Nanobody design against ribosomal protein uL23 of Picrophilus torridus

Target, large ribosomal subunit protein uL23: MDYIISPIVTEKTTLMMEKENKITFLVNRKATKEAIKNEVEARFNVKVAKVNMMIAKNGKKAIVTLAKDFSAEEVGGRMGIF

Starting nanobody (VHH), 119 residues: QVQLVESGGGLVQAGGSLRLSCGASGTGFSIISMGWYRQASGKQRELVASITFFGDTEYADSVKGRFTISRDNAKNTVYLQMNSLKPEDTAVYYCKADVWLDDEDYDYWGQGTQVTVSS

Predicted starting complex, target first:
């Protein structure tokens, strides 16, 4: 089951990709930190250092920090954000 | 706020092709999915095609194999390639975007573009 719905792309989340190596996703309400980590690692062929979850009205947001050897900006480019 | 602008409609003979485009403009939003709906005179608006950020598509049975939806995520633009057009495809075509803004989902609609298919 795919838990990641889409990236959340704003000026704030773009800065987080650049400055903090973080990507923000809208995720399914039933998603867990482990499920998000596994899906991100599999989908983008990266390693995840950390996942923070936050509640939103229509689901959850997940802030995913990539391991230092991987670039959130590079993943963003592969998703077509740029 | 978000604004959707459609283009590419017009008059075409049966069997012909048209390509519709719809661009989303504004600030502070993220596009979750985009799609096309159509409304023929005297009928209810119906889904034609939709596409998610990651490229998953859905089509009405009546257009499968003839229409192709695609999107350019960098431009927040969705396209509908319409081939083998039939008079039954005559309708106003509306772009729809499902948008994430301020931690909520919103639907935004374009103003519509007329497609007329003559026999």
């Amino acid at each position: 089951m795919d838990y990641i719905i889409s990236p959340i792309v704003t000026e704030k989340t773009t800065l987080m990709m650049e400055k903090e190596n973080k990507i923000t996703f809208l995720v399914n309400r039933k998603a867990t930190k482990e499920a998000i980590k596994n899906e991100v690692e599999a989908r983008f062929n990266v390693k995840v250092a950390k996942v923070n979850m936050m509640i939103a009205k229509n689901g959850k947001k997940a802030i995913v920090t990539l391991a230092k050897d991987f670039s959130a900006e590079e993943v963003g480019g592969r998703m077509g954000i740029f | 706020q978000v604004q959707l602008v459609e283009s590419g409609g017009g008059l075409v003979q049966a069997g012909g092709s048209l390509r519709l485009s719809c661009g989303a403009s504004g600030t502070g939003f993220s596009i979750i999915s985009m799609g096309w709906y159509r409304q023929a005179s005297g009928k209810q608006r119906e889904l034609v095609a939709s596409i998610t950020f990651f490229g998953d598509t859905e089509y009405a049975d009546s257009v499968k194999g003839r229409f192709t939806i695609s999107r350019d995520n960098a431009k927040n633009t969705v396209y509908l390639q319409m081939n083998s057009l039939k008079p039954e495809d005559t309708a106003v075509y509306y772009c729809k975007a499902d948008v994430w803004l301020d931690d909520e989902d919103y639907d935004y609609w374009g103003q519509g573009t007329q497609v007329t298919v003559s026999s």

The site combines a largely hydrophobic surface, including target Ile4, Ile5, Pro7, Ile8, Leu26 and Met79, with a polar stretch carrying Lys57, Asn58 and Lys61. Residues are numbered sequentially along each chain, not by an antibody scheme.

In the starting binder, Ser30 of CDR1 lies against target Ile8 and hydrogen-bonds to the Val9 backbone, while Ile32 meets target Leu26. Phe53 and Phe54 of CDR2 cover the area around target Pro7 and Met79, and framework residues Asn73 and Ala74 hydrogen-bond to the target backbone at Met79 and Gly80. CDR3 sets Trp100 against target Ile8, Leu26 and Ala56, and presents Asp103, Glu104 and Asp105 to the polar stretch. All structures and effects on binding here are a prediction model's estimates, presumably reasonable, and none has been measured.

Round 1 makes D105E and Y106V in CDR3, and predicted affinity improves over the starting design. Asp105 rests against target Asn58, whereas Glu105 has no lasting contact, and position 106 has none as either tyrosine or valine. The contacts do not explain the gain, and this round cannot divide it between the mutations. Both are kept in the parent, the best design so far, on which the next round is built.

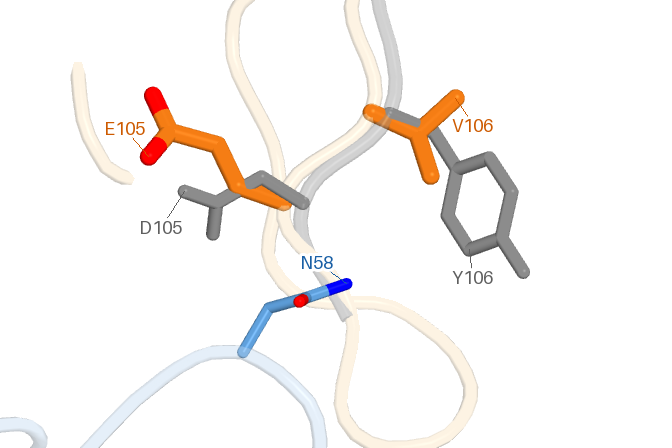
D105E and Y106V with target Asn58, showing old side chains in gray, new ones in orange and the target in blue. Here and below, any dashes link polar atoms that lie close in one sampled model; the discussion ignores those that don't recur across predictions.

Round 2 is S30D in CDR1. Judged against the parent, it confers greatly diminished predicted binding. Ser30 fits against target Ile8 and bonds to the Val9 backbone, but with aspartate the model cannot place the binder reliably. A carboxylate is costly to strip of water and cannot donate a hydrogen bond as a hydroxyl can, so it probably suits this close approach poorly. Ser30 stays.

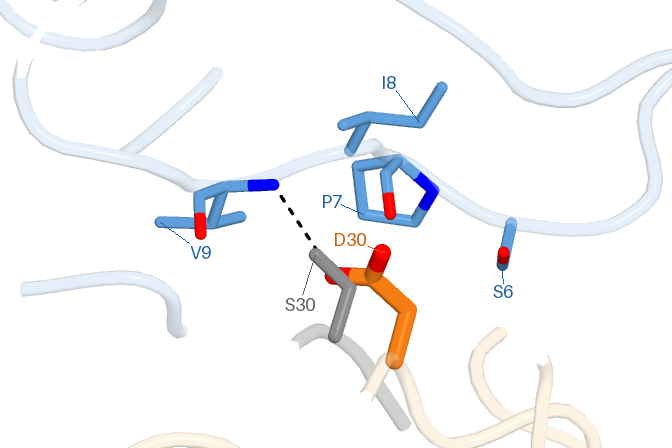
S30D with target Ser6, Pro7, Ile8 and Val9.

Round 3 pairs I31T in CDR1 with E104Y in CDR3, and the model returns impaired binding. Position 31 only grazes target Ser6, before and after. Tyr104 lies along target Lys57 as Glu104 does, but has no charge with which to keep the salt bridge. That loss is a possible cause, though the threonine may also contribute. Neither mutation is kept.

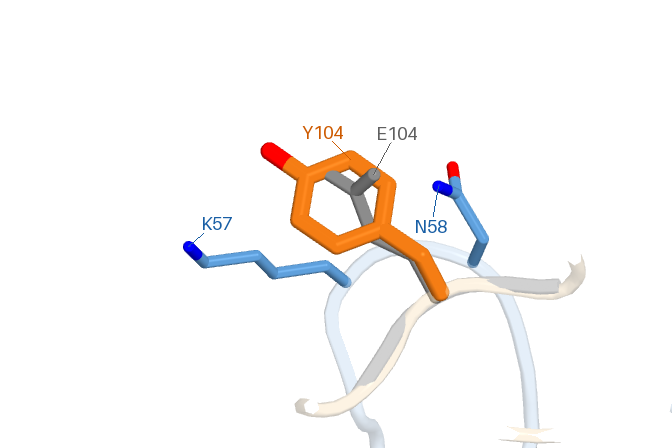
E104Y with target Lys57 and Asn58.

In round 4, D103L in CDR3 appears strongly detrimental to predicted binding. The parent's Asp103 forms a salt bridge with target Lys61, and the leucine variant has no dependable binding geometry. Leucine is branched like aspartate but nonpolar, which suggests that the lysine needs a charged or at least polar partner. The parent stands.

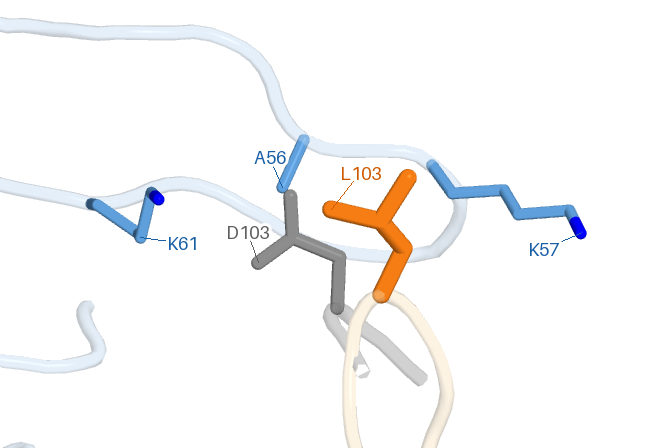
D103L, laid onto the parent's pose, with target Ala56, Lys57 and Lys61.

Round 5 makes F54Y in CDR2, and computed affinity falls far below the parent's. Phe54 is surrounded by target Ile4, Ile5, Ser6, Pro7, Arg43, Phe44 and Met79. With tyrosine, the binder's placement becomes uncertain. The only addition is a hydroxyl at the ring's tip, so this mostly hydrophobic pocket probably lacks either room or a hydrogen-bond partner for it. Phe54 is retained.

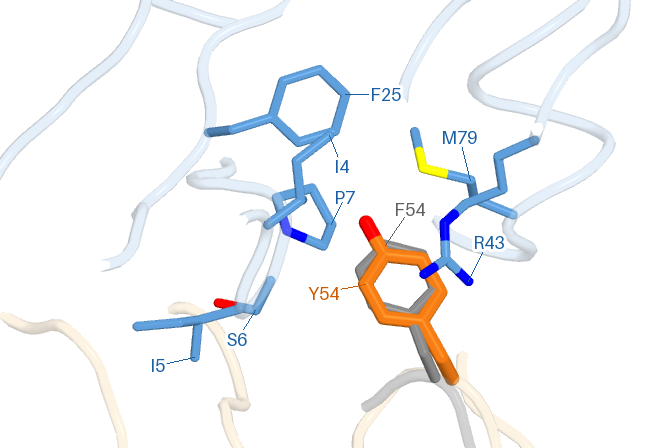
F54Y with target Ile4, Ile5, Ser6, Pro7, Phe25, Arg43 and Met79.

Round 6 is D103W, which confers much weaker modelled binding than the parent has. A large, neutral ring replaces the carboxylate that pairs with target Lys61, and no trustworthy complex emerges. Tryptophan can stack against lysine in other settings, but here its extra surface seems no substitute for the salt bridge. The mutation is dropped.

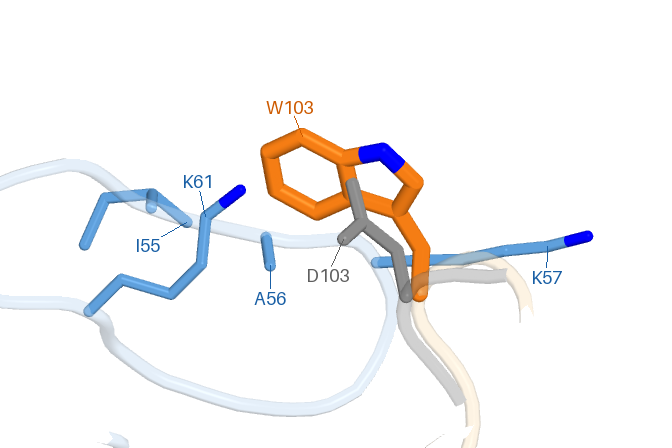
D103W, superposed on the parent's pose, with target Ile55, Ala56, Lys57 and Lys61.

Round 7 combines I32W in CDR1 with E104Y in CDR3, and the model reports severely impaired binding. In the parent, Ile32 touches target Leu26 and Glu104 pairs with target Lys57, while the variant is too uncertainly placed for its contacts to be read. The drop is larger than in round 3, which shares E104Y, so tryptophan may be crowding a space sized for isoleucine. I32W is not tested alone, however, and both mutations are discarded.

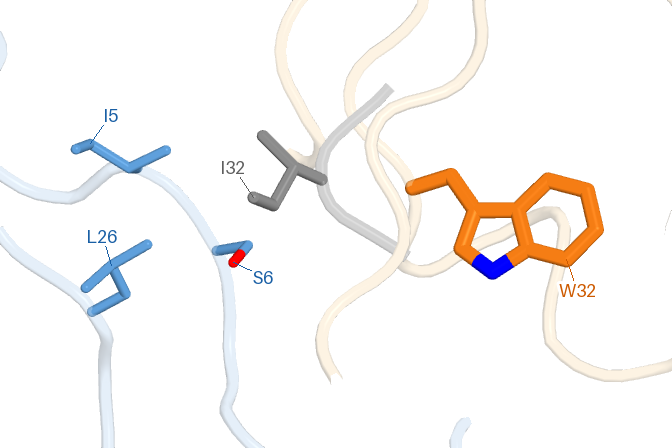
I32W with target Ile5, Ser6 and Leu26.

In round 8, F29L and S30T in CDR1 together appear detrimental to predicted binding. Position 29 skims target Val9 with either side chain, and Thr30 preserves serine's contact with target Ile8 and its hydrogen bond to the Val9 backbone. Threonine's extra methyl group could be awkward so near the target, but the contacts show no cause for the loss. The parent is unchanged.

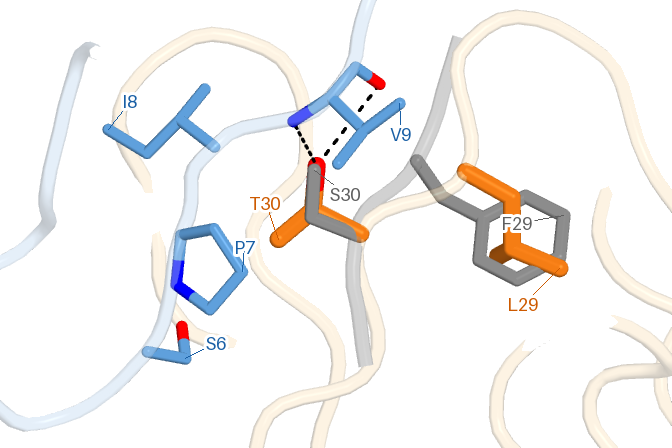
S30T and F29L with target Ser6, Pro7, Ile8 and Val9.

Round 9 makes E105D, and expected affinity diminishes versus the parent. This restores the starting residue while leaving Val106 in place. Glu105 has no persistent partner and Asp105 only brushes target Asn58, so direct contacts say little about why. The comparison does show that glutamate is favored over aspartate in this background, suggesting that D105E contributes to the gain in round 1. Glu105 stays.

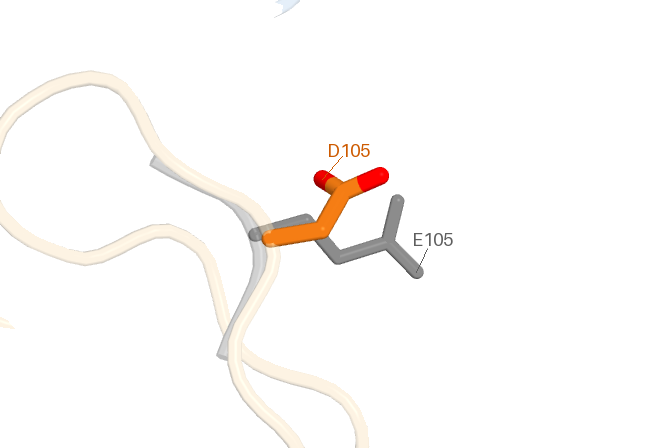
E105D, with no target residue near enough to draw.

Round 10 is F29L alone. Set against the parent, it confers essentially no change in predicted binding. Leucine, like phenylalanine, makes only glancing contact with target Val9, so the aromatic ring seems to add little. This points to S30T as the likelier source of the loss in round 8. The parent keeps Phe29.

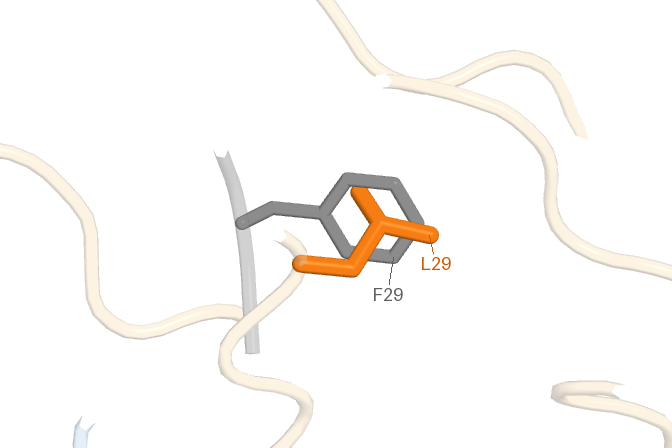
F29L, with the old binder laid onto the new pose and no target residue in drawing range.

For D103S in round 11, the model gives greatly impaired binding. Serine cannot reproduce the salt bridge to target Lys61, and the binder again has no well-defined position. A small polar residue now fares as badly as an aliphatic and an aromatic one. The simplest inference is that position 103 needs its negative charge, and Asp103 remains.

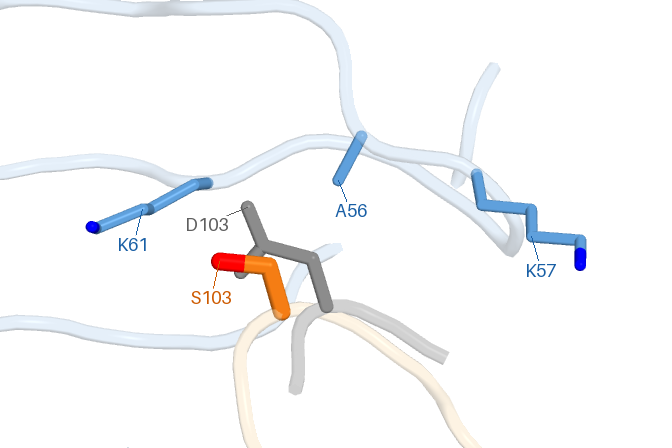
D103S with target Ala56, Lys57 and Lys61.

In round 12, F54T appears highly detrimental to modelled binding. Threonine is too short to be expected to fill the ring's place among target Ile4, Ile5, Pro7, Phe44 and Met79, and the model finds no convincing arrangement. Taken with F54Y, this suggests a pocket that needs a side chain both large and nonpolar. The mutation is not kept.

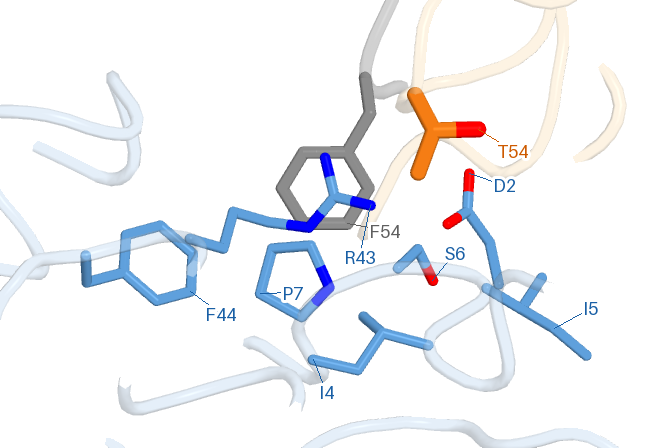
F54T with target Asp2, Ile4, Ile5, Ser6, Pro7, Arg43 and Phe44.

Round 13 makes S30L, and predicted affinity drops sharply from the parent's. Leucine might seem a good neighbor for target Ile8, but it adds bulk and has no hydroxyl to offer the Val9 backbone, and the complex is no longer modelled with confidence. The aspartate, threonine and leucine variants all fit the idea of a tight spot best served by a very small hydrogen-bonding residue. Ser30 is retained.

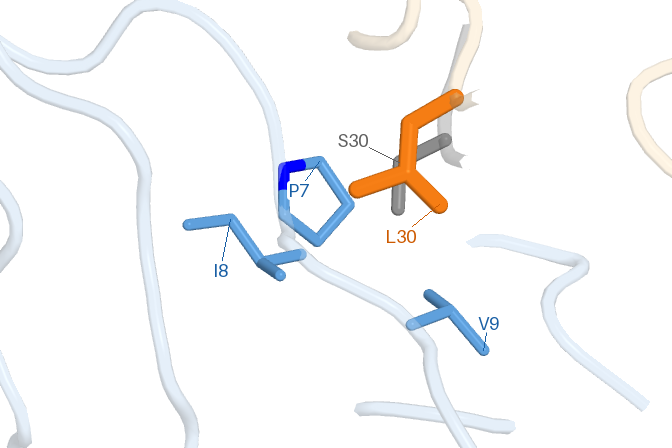
S30L with target Pro7, Ile8 and Val9.

Round 14 is E105P in CDR3. Judged against the parent, it confers improved predicted binding. Where Glu105 has no stable contact, Pro105 settles against target Asn58, although the neighboring binder Glu104 loses its salt bridge to target Lys57. Proline restricts the backbone and may hold the loop in a useful shape. An effect on loop shape could also account for glutamate outdoing aspartate, which contact with Asn58 alone cannot. The Lys57 salt bridge seems dispensable in this setting, and E105P joins the parent.

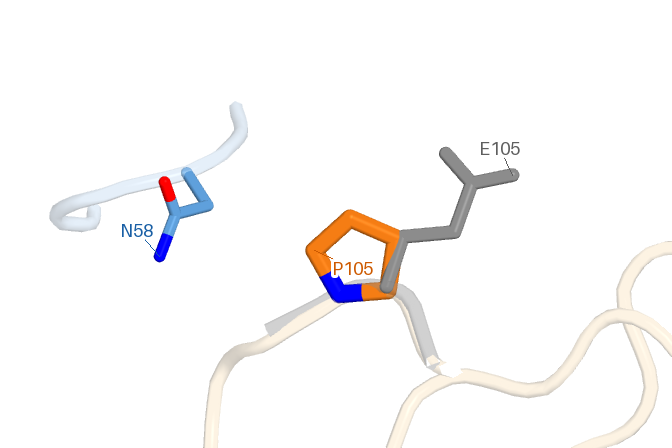
E105P with target Asn58.

For L101I in round 15, the model shows binding about unaltered. This CDR3 position has no sustained contact with the target as either isomer, so an exchange that preserves size and hydrophobicity probably has little to disturb. The parent keeps Leu101.

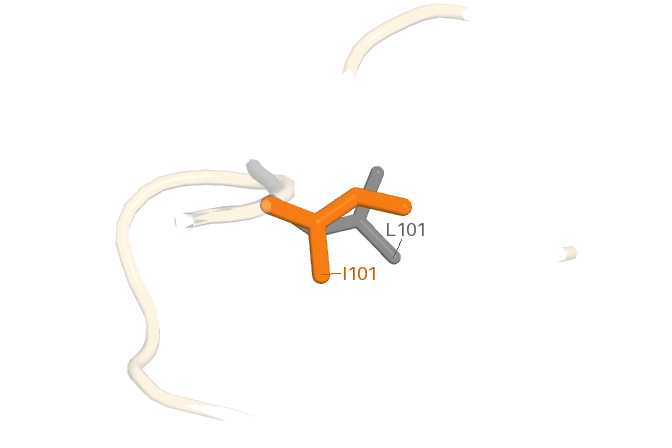
L101I, with no target residue close enough to show.

In round 16, I31P in CDR1 and D98E in CDR3 together appear detrimental to computed binding. Pro31 gives up isoleucine's faint contact with target Ser6, and position 98 has no steady contact either way. The larger changes lie elsewhere. Binder Ser30 and Asn73 lose their hydrogen bonds to the target backbone at Val9 and Met79, and binder Phe53 leaves target Ile81. In exchange, Ser30 leans on target Val9, Ile32 reaches target Ser6, and Glu104 regains its salt bridge to target Lys57. The backbone hydrogen bonds may be worth more than these gains, but the shift cannot be assigned to either mutation. Both are dropped.

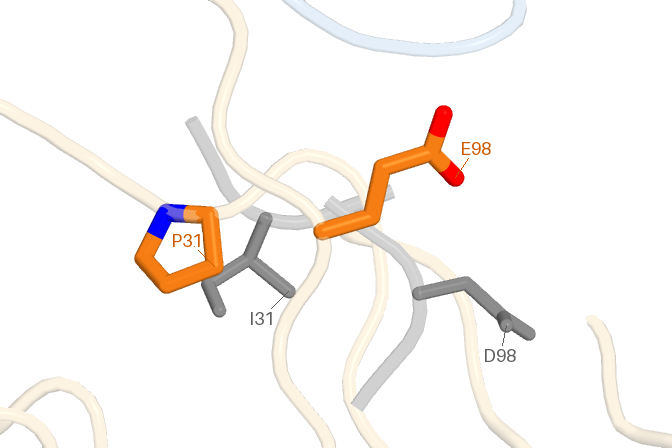
I31P and D98E, with no target residue near enough to draw.

Round 17 makes T52K in CDR2, and predicted affinity improves over the parent. The position adjoins binder Phe53 and Phe54, yet neither threonine nor lysine holds a contact with the target, so the contacts leave the gain unexplained. One guess is electrostatic: binder Asp56 lies close to target Asp2 in this variant, and an added positive charge could ease their repulsion. T52K is carried forward.

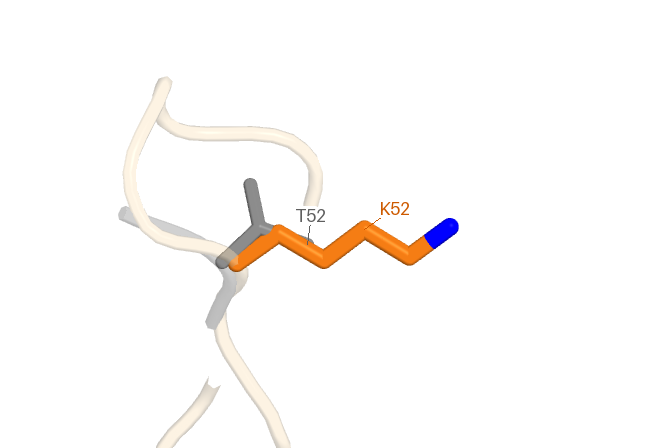
T52K, with no target residue in drawing range.

Round 18 combines W100F and P105D in CDR3, which confer greatly diminished predicted binding relative to the parent. Trp100 spans target Ile8, Leu26, Asn58 and Gly59. The smaller Phe100 keeps Ile8 and Leu26 and meets Lys61, but no longer reaches Asn58 or Gly59. Asp105 only grazes target Leu26 and Asn58, where proline sits against Asn58. Binder Glu104 recovers its contact and salt bridge with target Lys57, while binder Phe54 loses target Ser6. A looser hold on the target's Asn58 loop is a plausible cause. Aspartate is already disfavored at 105, so the share due to W100F is unknown. Neither is kept.

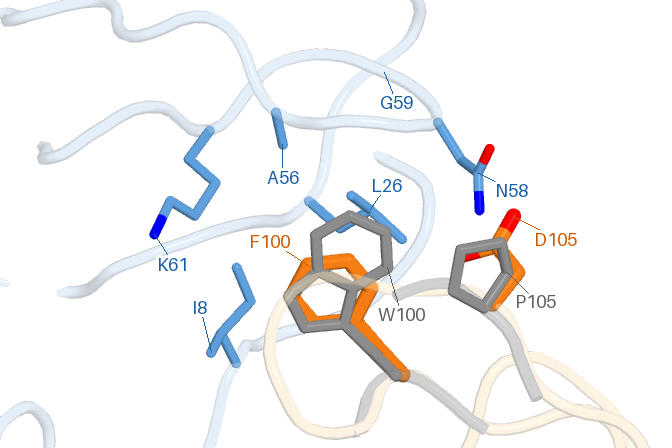
W100F and P105D with target Ile8, Leu26, Ala56, Asn58, Gly59 and Lys61.

The best design is the one from round 17, which differs from the start by T52K, D105P and Y106V. It is predicted to bind far better than the starting nanobody, and its interface is modelled with moderate confidence.

Final sequence: QVQLVESGGGLVQAGGSLRLSCGASGTGFSIISMGWYRQASGKQRELVASIKFFGDTEYADSVKGRFTISRDNAKNTVYLQMNSLKPEDTAVYYCKADVWLDDEPVDYWGQGTQVTVSS

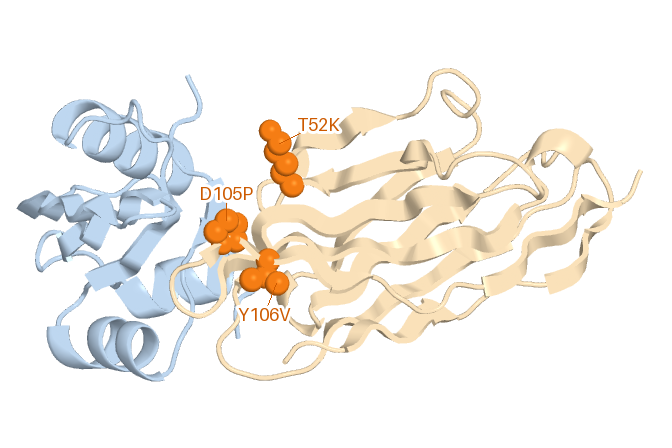
The whole final complex, with the target in pale blue, the binder in pale orange and the side chains changed by T52K, D105P and Y106V as orange spheres.

The predictions favor a binder that joins hydrophobic packing to a few well-placed polar contacts. Position 54 wants phenylalanine in the pocket around target Ile4, Ile5, Pro7, Phe44 and Met79. Position 30 wants a small serine bonded to the target's Val9 backbone, and position 103 wants the negative charge of aspartate opposite target Lys61. Around these, the favored design keeps Ile32 on target Leu26 and Trp100 reaching from target Ile8 to Gly59, though neither is varied alone. Binder Phe53 and the backbone hydrogen bonds made by Asn73 and Ala74 complete the interface, and these residues are never mutated.

The predicted gains come from the margins of the interface: proline at 105 beside target Asn58, and lysine at 52 with no direct contact. Val106 accompanies them with its own contribution unresolved, while conservative swaps at 29 and 101 make little difference. The predictions argue against adding a hydroxyl or removing the ring at 54, enlarging or charging 30, neutralizing 103 and returning to aspartate at 105, and less certainly against a bulky ring at 32. They also give no reason to pursue the salt bridge to target Lys57 at the expense of the backbone hydrogen bonds or the packing around target Asn58.